# Editing a minibinder against a MarR family transcriptional regulator

The target is a DNA-binding MarR family regulator from the Terrabacteria group: MAKQKLSQKQEAVWTSYQRMRLRLAGQLNQELAQKTGLSEADFEILSLLSQKAEEPVRALALRCGLEWEKSRLSHQLRRMEARGLITRGECPEDNRGTVIRATELGRKLAIEARDCYEQAVQRYVMDVLTPEQLEALGSISERILKQLEKPHRS

The starting binder has 87 residues: EDELSFYIEPPVESFIVIIITMDSGAVEVFVEDSDGVVLYSEYYYTDGDSDEDSQYAYLDGNELYKIRIENLDEKSGTLTVEIERIN

Folding the sequences together gives this model.
């Protein structure tokens, strides 16, 4: 089929969006690291661990929740364990897999990271949008997400 | 431990495309600022077919950045990394 090109205005809007998305991500990751020493990956994992009310979480459950490949998760957990953010263990009586638990340090830093993240989102995003723009952002996001769940081939 | 790293210093604020091509295995690619802060990271995997993938970053001009690539699997055949700046 013939290729369809974006108009000049469409291309400009798309470029502006991509610039904003990448710069915002970099800014948030910088502030997270400065305030807590955590990477985005550290924070994502610690956040998932905290959702389980401090119960140990099986590594498979983390993998599914993150939608990460096994080797990626294993490597990240090893780095986090070396830094004292998590511990890994096994339960010989009931459990065959590795279970993951946040340490006291991991939990403390995750709380600080969540506060840092929320404040930064407020500062860089929410404080600069009008109520109408915020509503539009939500609507735009939902519409695009729906398209990405698109039906199979026609 | 196989790790590759190199530095880039864009002359102006730019989109940077990091193009990874590899035969097999898995790597994680980190884009770090001069303080070692991970600004972006991506994971790439292929199971024996040569594959090309791209990572995007938006970086400040005249600042030094480190591209750090960690091998997450066994030694693989060929890993090619290309950097392209988009104005």
């Amino acid at each position: 089929m013939a290729k369809q090109k974006l108009s000049q205005k469409q291309e400009a809007v798309w470029t502006s969006y991509q610039r904003m998305r990448l710069r915002l991500a970099g800014q948030l990751n910088q502030e997270l690291a400065q305030k807590t020493g955590l990477s985005e990956a550290d924070f994502e994992i610690l956040s998932l661990l905290s959702q389980k009310a401090e119960e140990p979480v099986r590594a498979l459950a983390l993998r599914c929740g993150l939608e990460w490949e096994k080797s990626r998760l294993s490597h990240q957990l090893r780095r986090m364990e070396a830094r004292g953010l998590i511990t890994r263990g096994e339960c010989p009586e009931d459990n065959r897999g590795t279970v993951i638990r946040a340490t006291e340090l991991g939990r403390k830093l995750a709380i600080e990271a969540r506060d840092c993240y929320e404040q930064a989102v407020q500062r860089y995003v929410m404080d600069v949008l009008t109520p109408e723009q915020l509503e539009a952002l939500g609507s735009i996001s939902e519409r695009i997400l729906k398209q990405l769940e698109k039906p199979h081939r026609s | 431990e196989d790790e590759l790293s190199f530095y880039i210093e864009p002359p102006v604020e730019s989109f940077i495309v990091i193009i990874i091509t590899m035969d097999s295995g898995a790597v994680e690619v980190f884009v770090e600022d001069s303080d070692g802060v991970v600004l972006y990271s991506e994971y790439y995997y292929t199971d024996g077919d040569s594959d090309e993938d791209s990572q995007y970053a938006y970086l400040d001009g005249n600042e030094l950045y480190k591209i750090r690539i960690e091998n997450l699997d066994e030694k693989s055949g060929t890993l090619t990394v290309e950097i392209e700046r988009i104005n």

The site is mostly helical. One stretch of the target presents Leu22 and Gly26 among Arg19, Arg23, Asn29 and Gln30, while another presents Glu69, Ser71, Arg72, His75 and Arg79. The binder faces them with strands and loops.

All structures and outcomes here come from computational prediction, not measurement. Each round edits the reference, meaning the best design so far, and is judged against it.

## Round 1: isoleucine in place of Val38

Binder Val38 sits in a loop and only grazes target Asn29. Isoleucine is predicted to be advantageous and enters the reference. It brushes target Ser39 as well as Asn29, so the extra carbon may improve the fit, though such light contacts explain little.

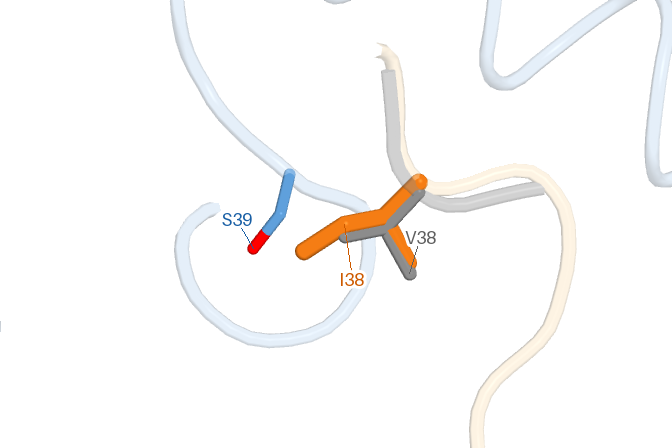
Isoleucine in place of Val38 near target Ser39, with the old side chain gray, the new one orange and target residues blue. Only one of the repeated predictions is pictured each time, with dashes for its possible hydrogen bonds; the text follows the consensus of the predictions, so the two can differ.

## Round 2: valine in place of Phe15, glutamate in place of Ser41

On binder strand 2, Phe15 rests against target Gln18, Arg19 and Leu22. On strand 4, Ser41 hardly reaches target Arg72.

The pair is predicted to be advantageous, and both edits carry forward. Val15 keeps the Arg19 and Leu22 contacts, while Glu41 forms a salt bridge with Arg72. Binder Asp60 loses its bridge to target Arg23, and some packing on target Gly26 and Gln30 goes too. The new charge pair or the smaller side chain could be responsible.

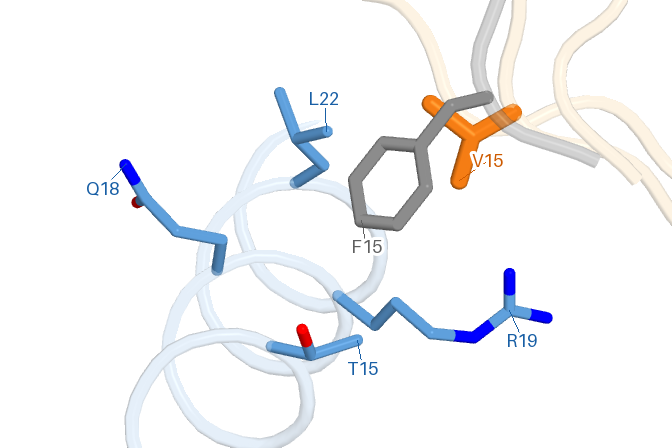
Valine in place of Phe15, with target Thr15, Gln18, Arg19 and Leu22.

## Round 3: methionine in place of Tyr43, lysine in place of Glu70

Binder Tyr43, on strand 4, lies against target Glu69 and Arg72 and hydrogen-bonds to Ser71. Binder Glu70, on strand 6, pairs with target Arg79.

This combination is predicted to be severely damaging and is dropped. Met43 still packs but lacks the hydrogen bond, and the salt bridges from binder positions 70 and 41 both vanish. Putting lysine beside an arginine is a plausible cause, although losing the ring may also matter.

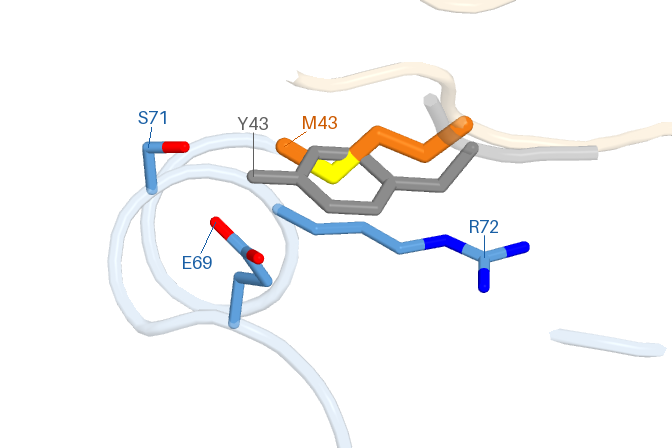
Methionine in place of Tyr43, with target Glu69, Ser71 and Arg72.

## Round 4: valine in place of Ile16

Binder Ile16, on strand 2, has no lasting contact with the target. Valine is predicted to be tolerated, leaving the reference unchanged. It makes no steady contact either, which probably explains the indifference.

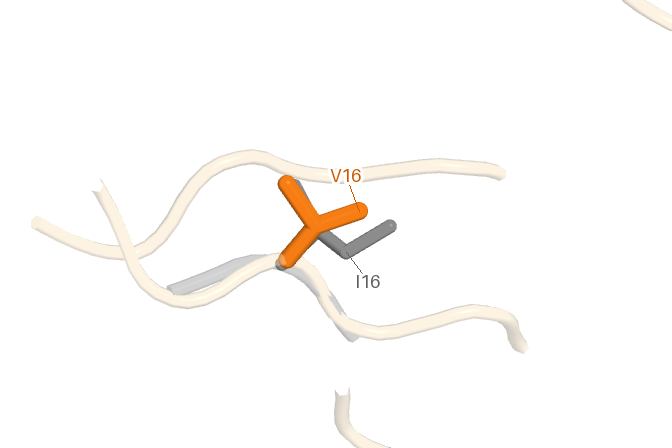
Valine in place of Ile16, with no target residue close enough to draw.

## Round 5: lysine in place of Tyr45, glutamate in place of Thr80

Neither binder Tyr45 (strand 4) nor Thr80 (strand 7) consistently touches the target. The edits are predicted to be tolerated and are not kept. Lys45 now leans on target Glu69, apparently to little effect, and Glu80 stays out of the interface.

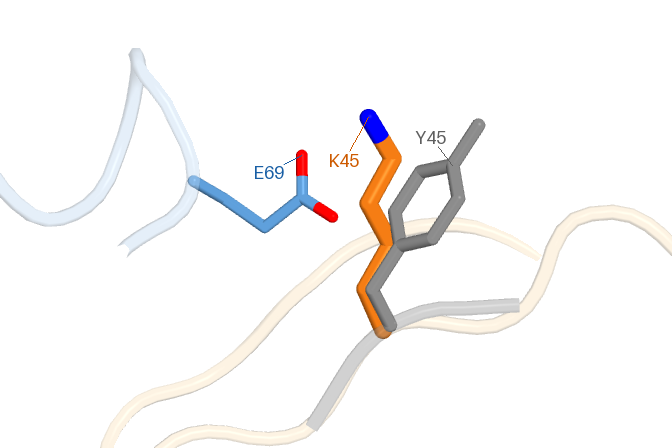
Lysine in place of Tyr45, with target Glu69.

## Round 6: proline in place of Val15

Binder Val15 packs against target Arg19 and Leu22. Proline here is predicted to be damaging, so valine stays. Pro15 retains only the Arg19 contact. It also lacks a backbone NH and may distort the strand.

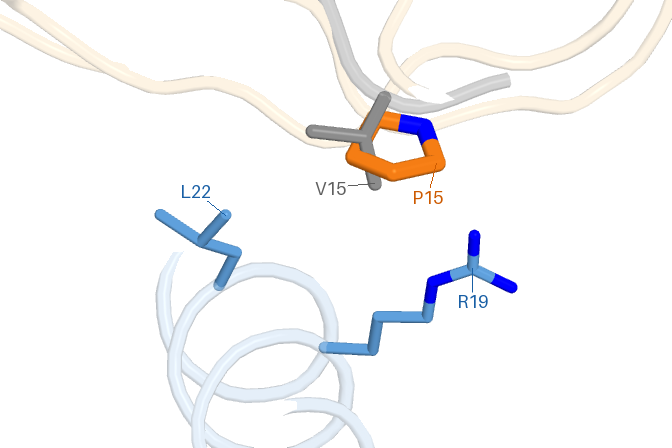
Proline in place of Val15, with target Arg19 and Leu22.

## Round 7: phenylalanine in place of Tyr43, glutamate in place of Thr80

Binder Tyr43 contacts target Glu69, Ser71 and Arg72, while Thr80 has no steady partner. The result is a pair predicted to be tolerated, and the reference holds. Phe43 keeps the packing without the Ser71 hydrogen bond, suggesting that the hydroxyl is dispensable. Glu80 again makes no stable contact.

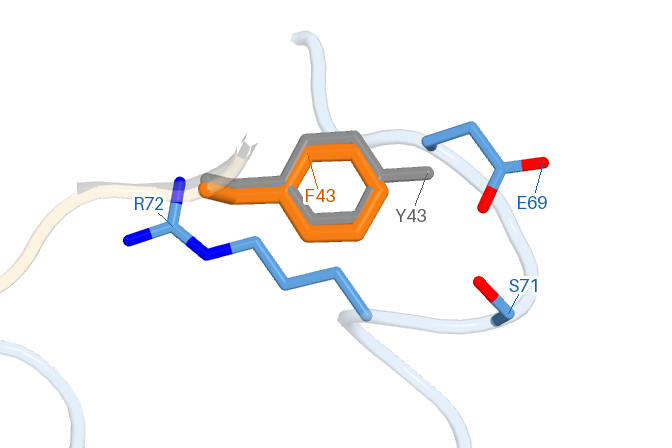
Phenylalanine in place of Tyr43, with target Glu69, Ser71 and Arg72.

## Round 8: isoleucine in place of Val15, lysine in place of Tyr45

Binder Val15 meets target Arg19 and Leu22, and Tyr45 has no regular contact. Both edits together are predicted to be tolerated, and neither is adopted. Ile15 touches the same residues as valine. Lys45 forms a salt bridge with target Glu69, but it seems to add little.

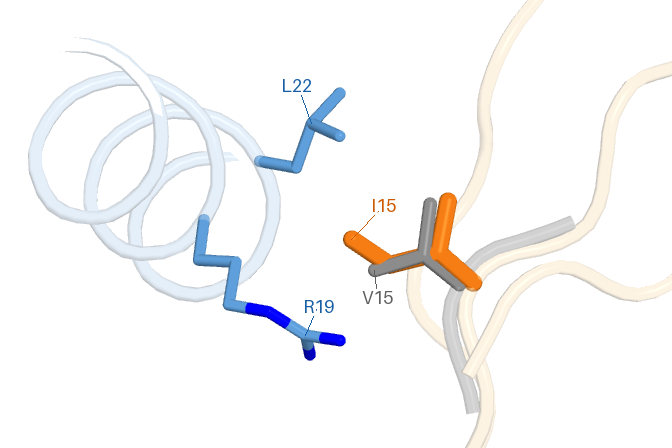
Isoleucine in place of Val15, with target Arg19 and Leu22.

## Round 9: isoleucine in place of Val15, asparagine in place of Asp33

Binder Val15 lies on target Arg19 and Leu22, and Asp33, in a binder loop, hydrogen-bonds to target Gln30. These edits are predicted to be tolerated, with no change of reference. Ile15 preserves the packing, Asn33 only skims Gln30, and binder Tyr58 gains a hydrogen bond to target Arg23. The small shifts may cancel.

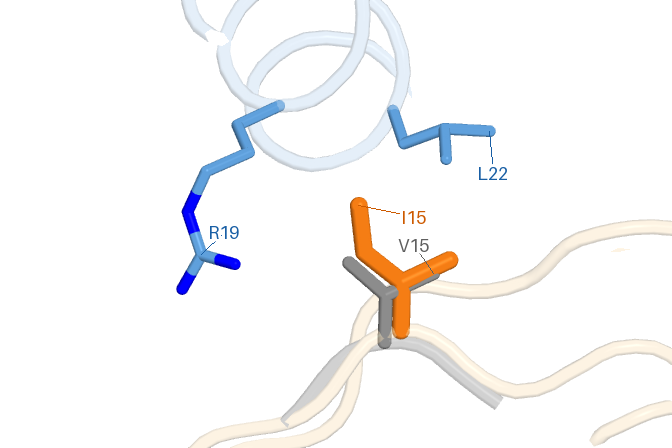
Isoleucine in place of Val15, beside target Arg19 and Leu22.

## Round 10: aspartate in place of Glu28 and of Tyr56

From binder strand 3, Glu28 bridges both target Arg72 and Arg79. Binder Tyr56, on strand 5, covers target Leu22.

The double edit is predicted to be damaging and is discarded. The shorter Asp28 reaches only Arg79. Asp56 still touches Leu22 but offers a charge to a hydrophobic side chain. Either could account for the loss, which new packing between binder Val37 and target Gln30 does not offset.

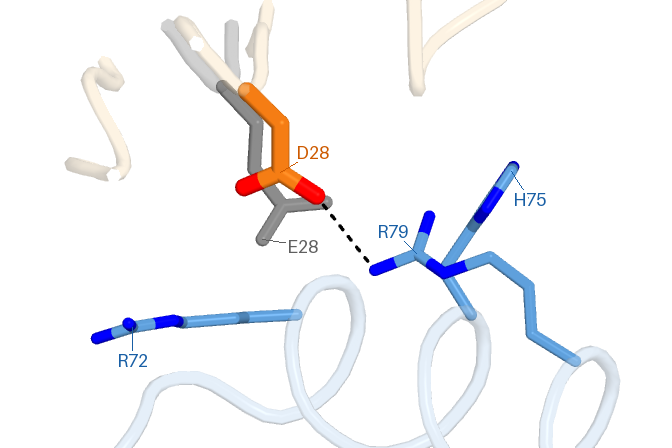
Aspartate in place of Glu28, with target Arg72, His75 and Arg79.

## Round 11: alanine in place of Val37, phenylalanine in place of Tyr43

Val37, in a binder loop, packs against target Ala33. Binder Tyr43 rests on target Glu69 and Arg72 and bonds to Ser71.

Together the edits are predicted to be advantageous, and both join the reference. Ala37 lightly touches target Gln30 and Ala33, Phe43 packs without the hydrogen bond, and binder Ile38 settles onto target Ser39. Since Phe43 brought no gain in round 7, a smaller residue 37 may be letting the loop seat better, but alanine is not tested alone.

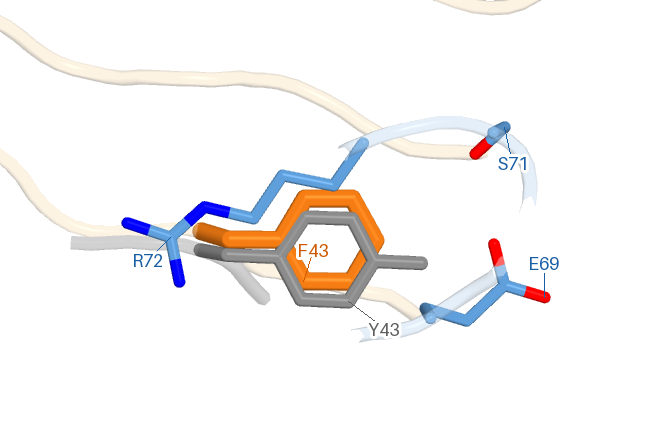
Phenylalanine in place of Tyr43, beside target Glu69, Ser71 and Arg72.

## Round 12: asparagine in place of Asp33, proline in place of Ser76

Binder Asp33 hydrogen-bonds to target Gln30, while Ser76 sits in a binder loop without steady target contact. The substitutions are predicted to be tolerated and are left behind. This time Asn33 keeps the bond, so the charge appears unnecessary. Pro76 remains outside the interface.

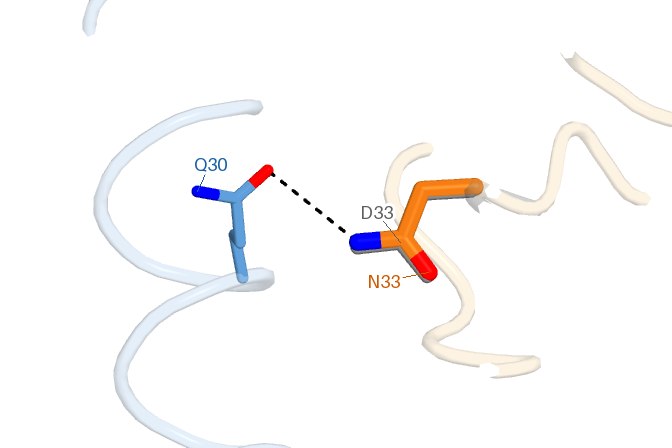
Asparagine in place of Asp33, with target Gln30.

## Round 13: isoleucine in place of Val15

In the current reference, binder Val15 packs only on target Arg19. Isoleucine alone is predicted to be tolerated, and valine remains. Ile15 also reaches target Leu22 without a clear benefit, so these two β-branched residues look interchangeable.

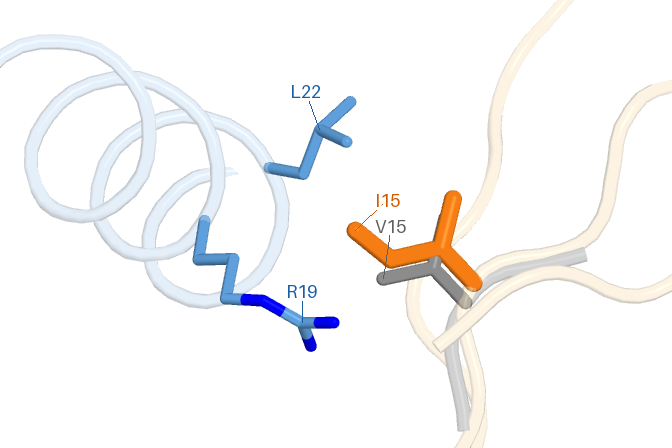
Isoleucine in place of Val15, near target Arg19 and Leu22.

## Round 14: serine in place of Ala37, methionine in place of Ile86

Binder Ala37 grazes target Gln30 and Ala33, and Ile86, on strand 7, grazes target Arg19. Predicted to be tolerated, the pair does not displace the reference. Ser37 packs on Gln30, while Met86 stays marginal. Serine is probably small enough to stand in for alanine.

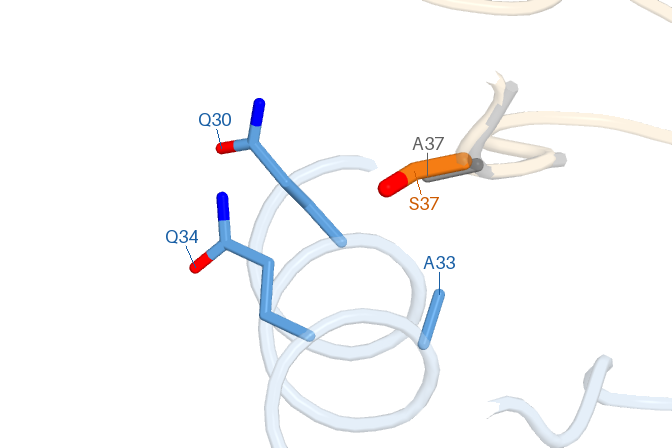
Serine in place of Ala37, with target Gln30, Ala33 and Gln34.

## Round 15: phenylalanine in place of Tyr40, glycine in place of Tyr58

Binder Tyr40, on strand 4, packs against target Leu22 and Gly26 and hydrogen-bonds to the Leu22 backbone. Binder Tyr58, on strand 5, spans target Arg19, Leu22 and Arg23.

These edits are predicted to be damaging and are rejected. Phe40 keeps the packing but loses the bond. Gly58 scarcely touches Leu22 and Arg23, though binder Glu13 now packs on Arg23. Losing a whole ring seems the larger cost, but the effects cannot be separated.

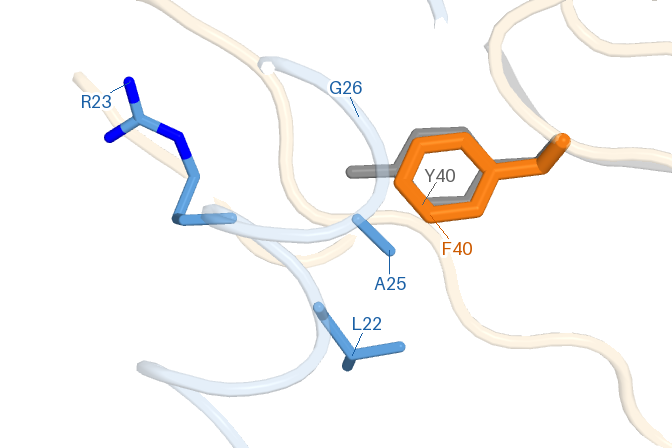
Phenylalanine in place of Tyr40, with target Leu22, Arg23, Ala25 and Gly26.

## Round 16: glutamine in place of Tyr40, tyrosine in place of Phe43

Binder Tyr40 bonds to target Leu22 and covers it and Gly26, while Phe43 lies on target Glu69 and Arg72. The outcome is predicted to be damaging, so the reference stands. Gln40 makes only faint contact with Leu22, and Tyr43 regains the bond to target Ser71. Given round 7, the loss of Tyr40 is the likelier cause.

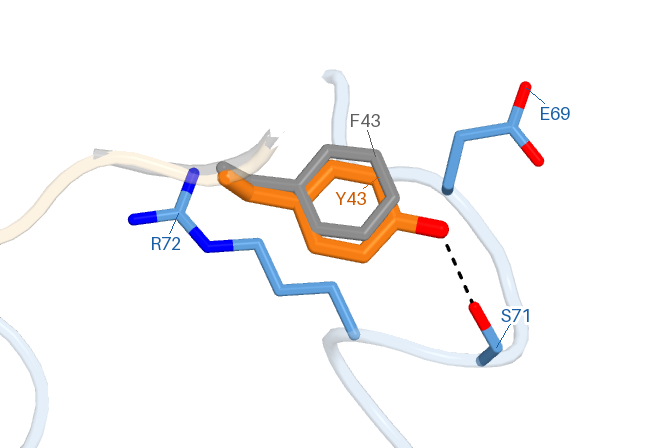
Tyrosine in place of Phe43, with target Glu69, Ser71 and Arg72.

## Round 17: tryptophan in place of Val15

Binder Val15 rests on target Arg19. Tryptophan is predicted to be damaging and is not kept. It touches target Gln18, Arg19 and Leu22, but binder Asn87 loses its backbone hydrogen bond to Arg19. The bulky ring may crowd its neighbours despite making more contact.

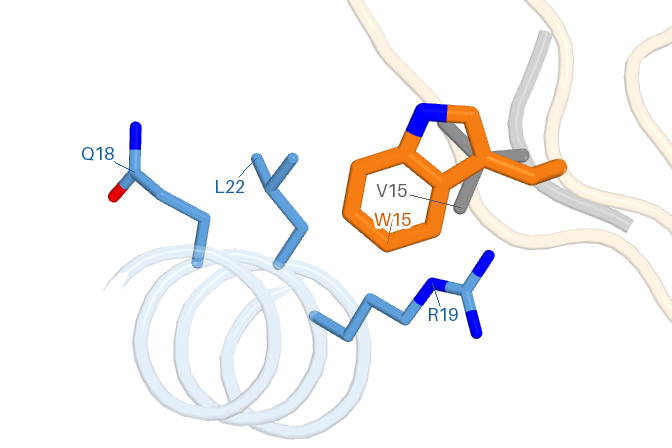
Tryptophan in place of Val15, with target Gln18, Arg19 and Leu22.

## The resulting design

The best design comes from round 11: EDELSFYIEPPVESVIVIIITMDSGAVEVFVEDSDGAILYEEFYYTDGDSDEDSQYAYLDGNELYKIRIENLDEKSGTLTVEIERIN

It carries Val15, Ala37, Ile38, Glu41 and Phe43. Its interface is confidently modelled and predicted to be much better than the starting one.

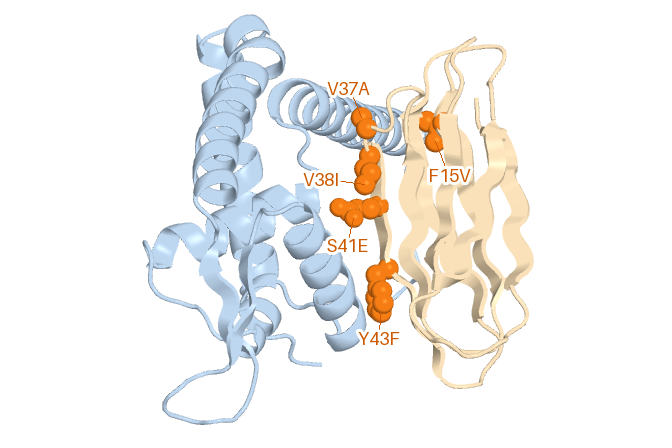
The final complex, with the target pale blue, the binder pale orange and side chains that differ from the start as orange spheres.

## What this target wants

The predictions favor aromatic cover around target Leu22, supplied by binder Tyr40, Tyr56 and Tyr58, with Tyr40 also bonding to the target backbone. Binder position 43 suits phenylalanine or tyrosine against target Glu69 and Arg72.

They also favor acids facing the target's arginines. Binder Glu28 reaches Arg72 and Arg79, Glu70 pairs with Arg79, and Asp60 pairs with Arg23 in the final model. Glu41 arrives in a favorable round, but its bridge is not among the final contacts.

Binder position 15 does best with valine or isoleucine, position 37 with alanine or serine, and position 38 with isoleucine rather than valine. Backbone hydrogen bonds from binder Leu39, Leu72 and Asn87 to target Asn29, His75 and Arg19, respectively, are present but never edited directly.

The models argue against proline or tryptophan at binder position 15. On the less certain evidence of paired edits, they also disfavor shortening Glu28, reversing the charge of Glu70, or giving up the rings at positions 40, 43, 56 and 58.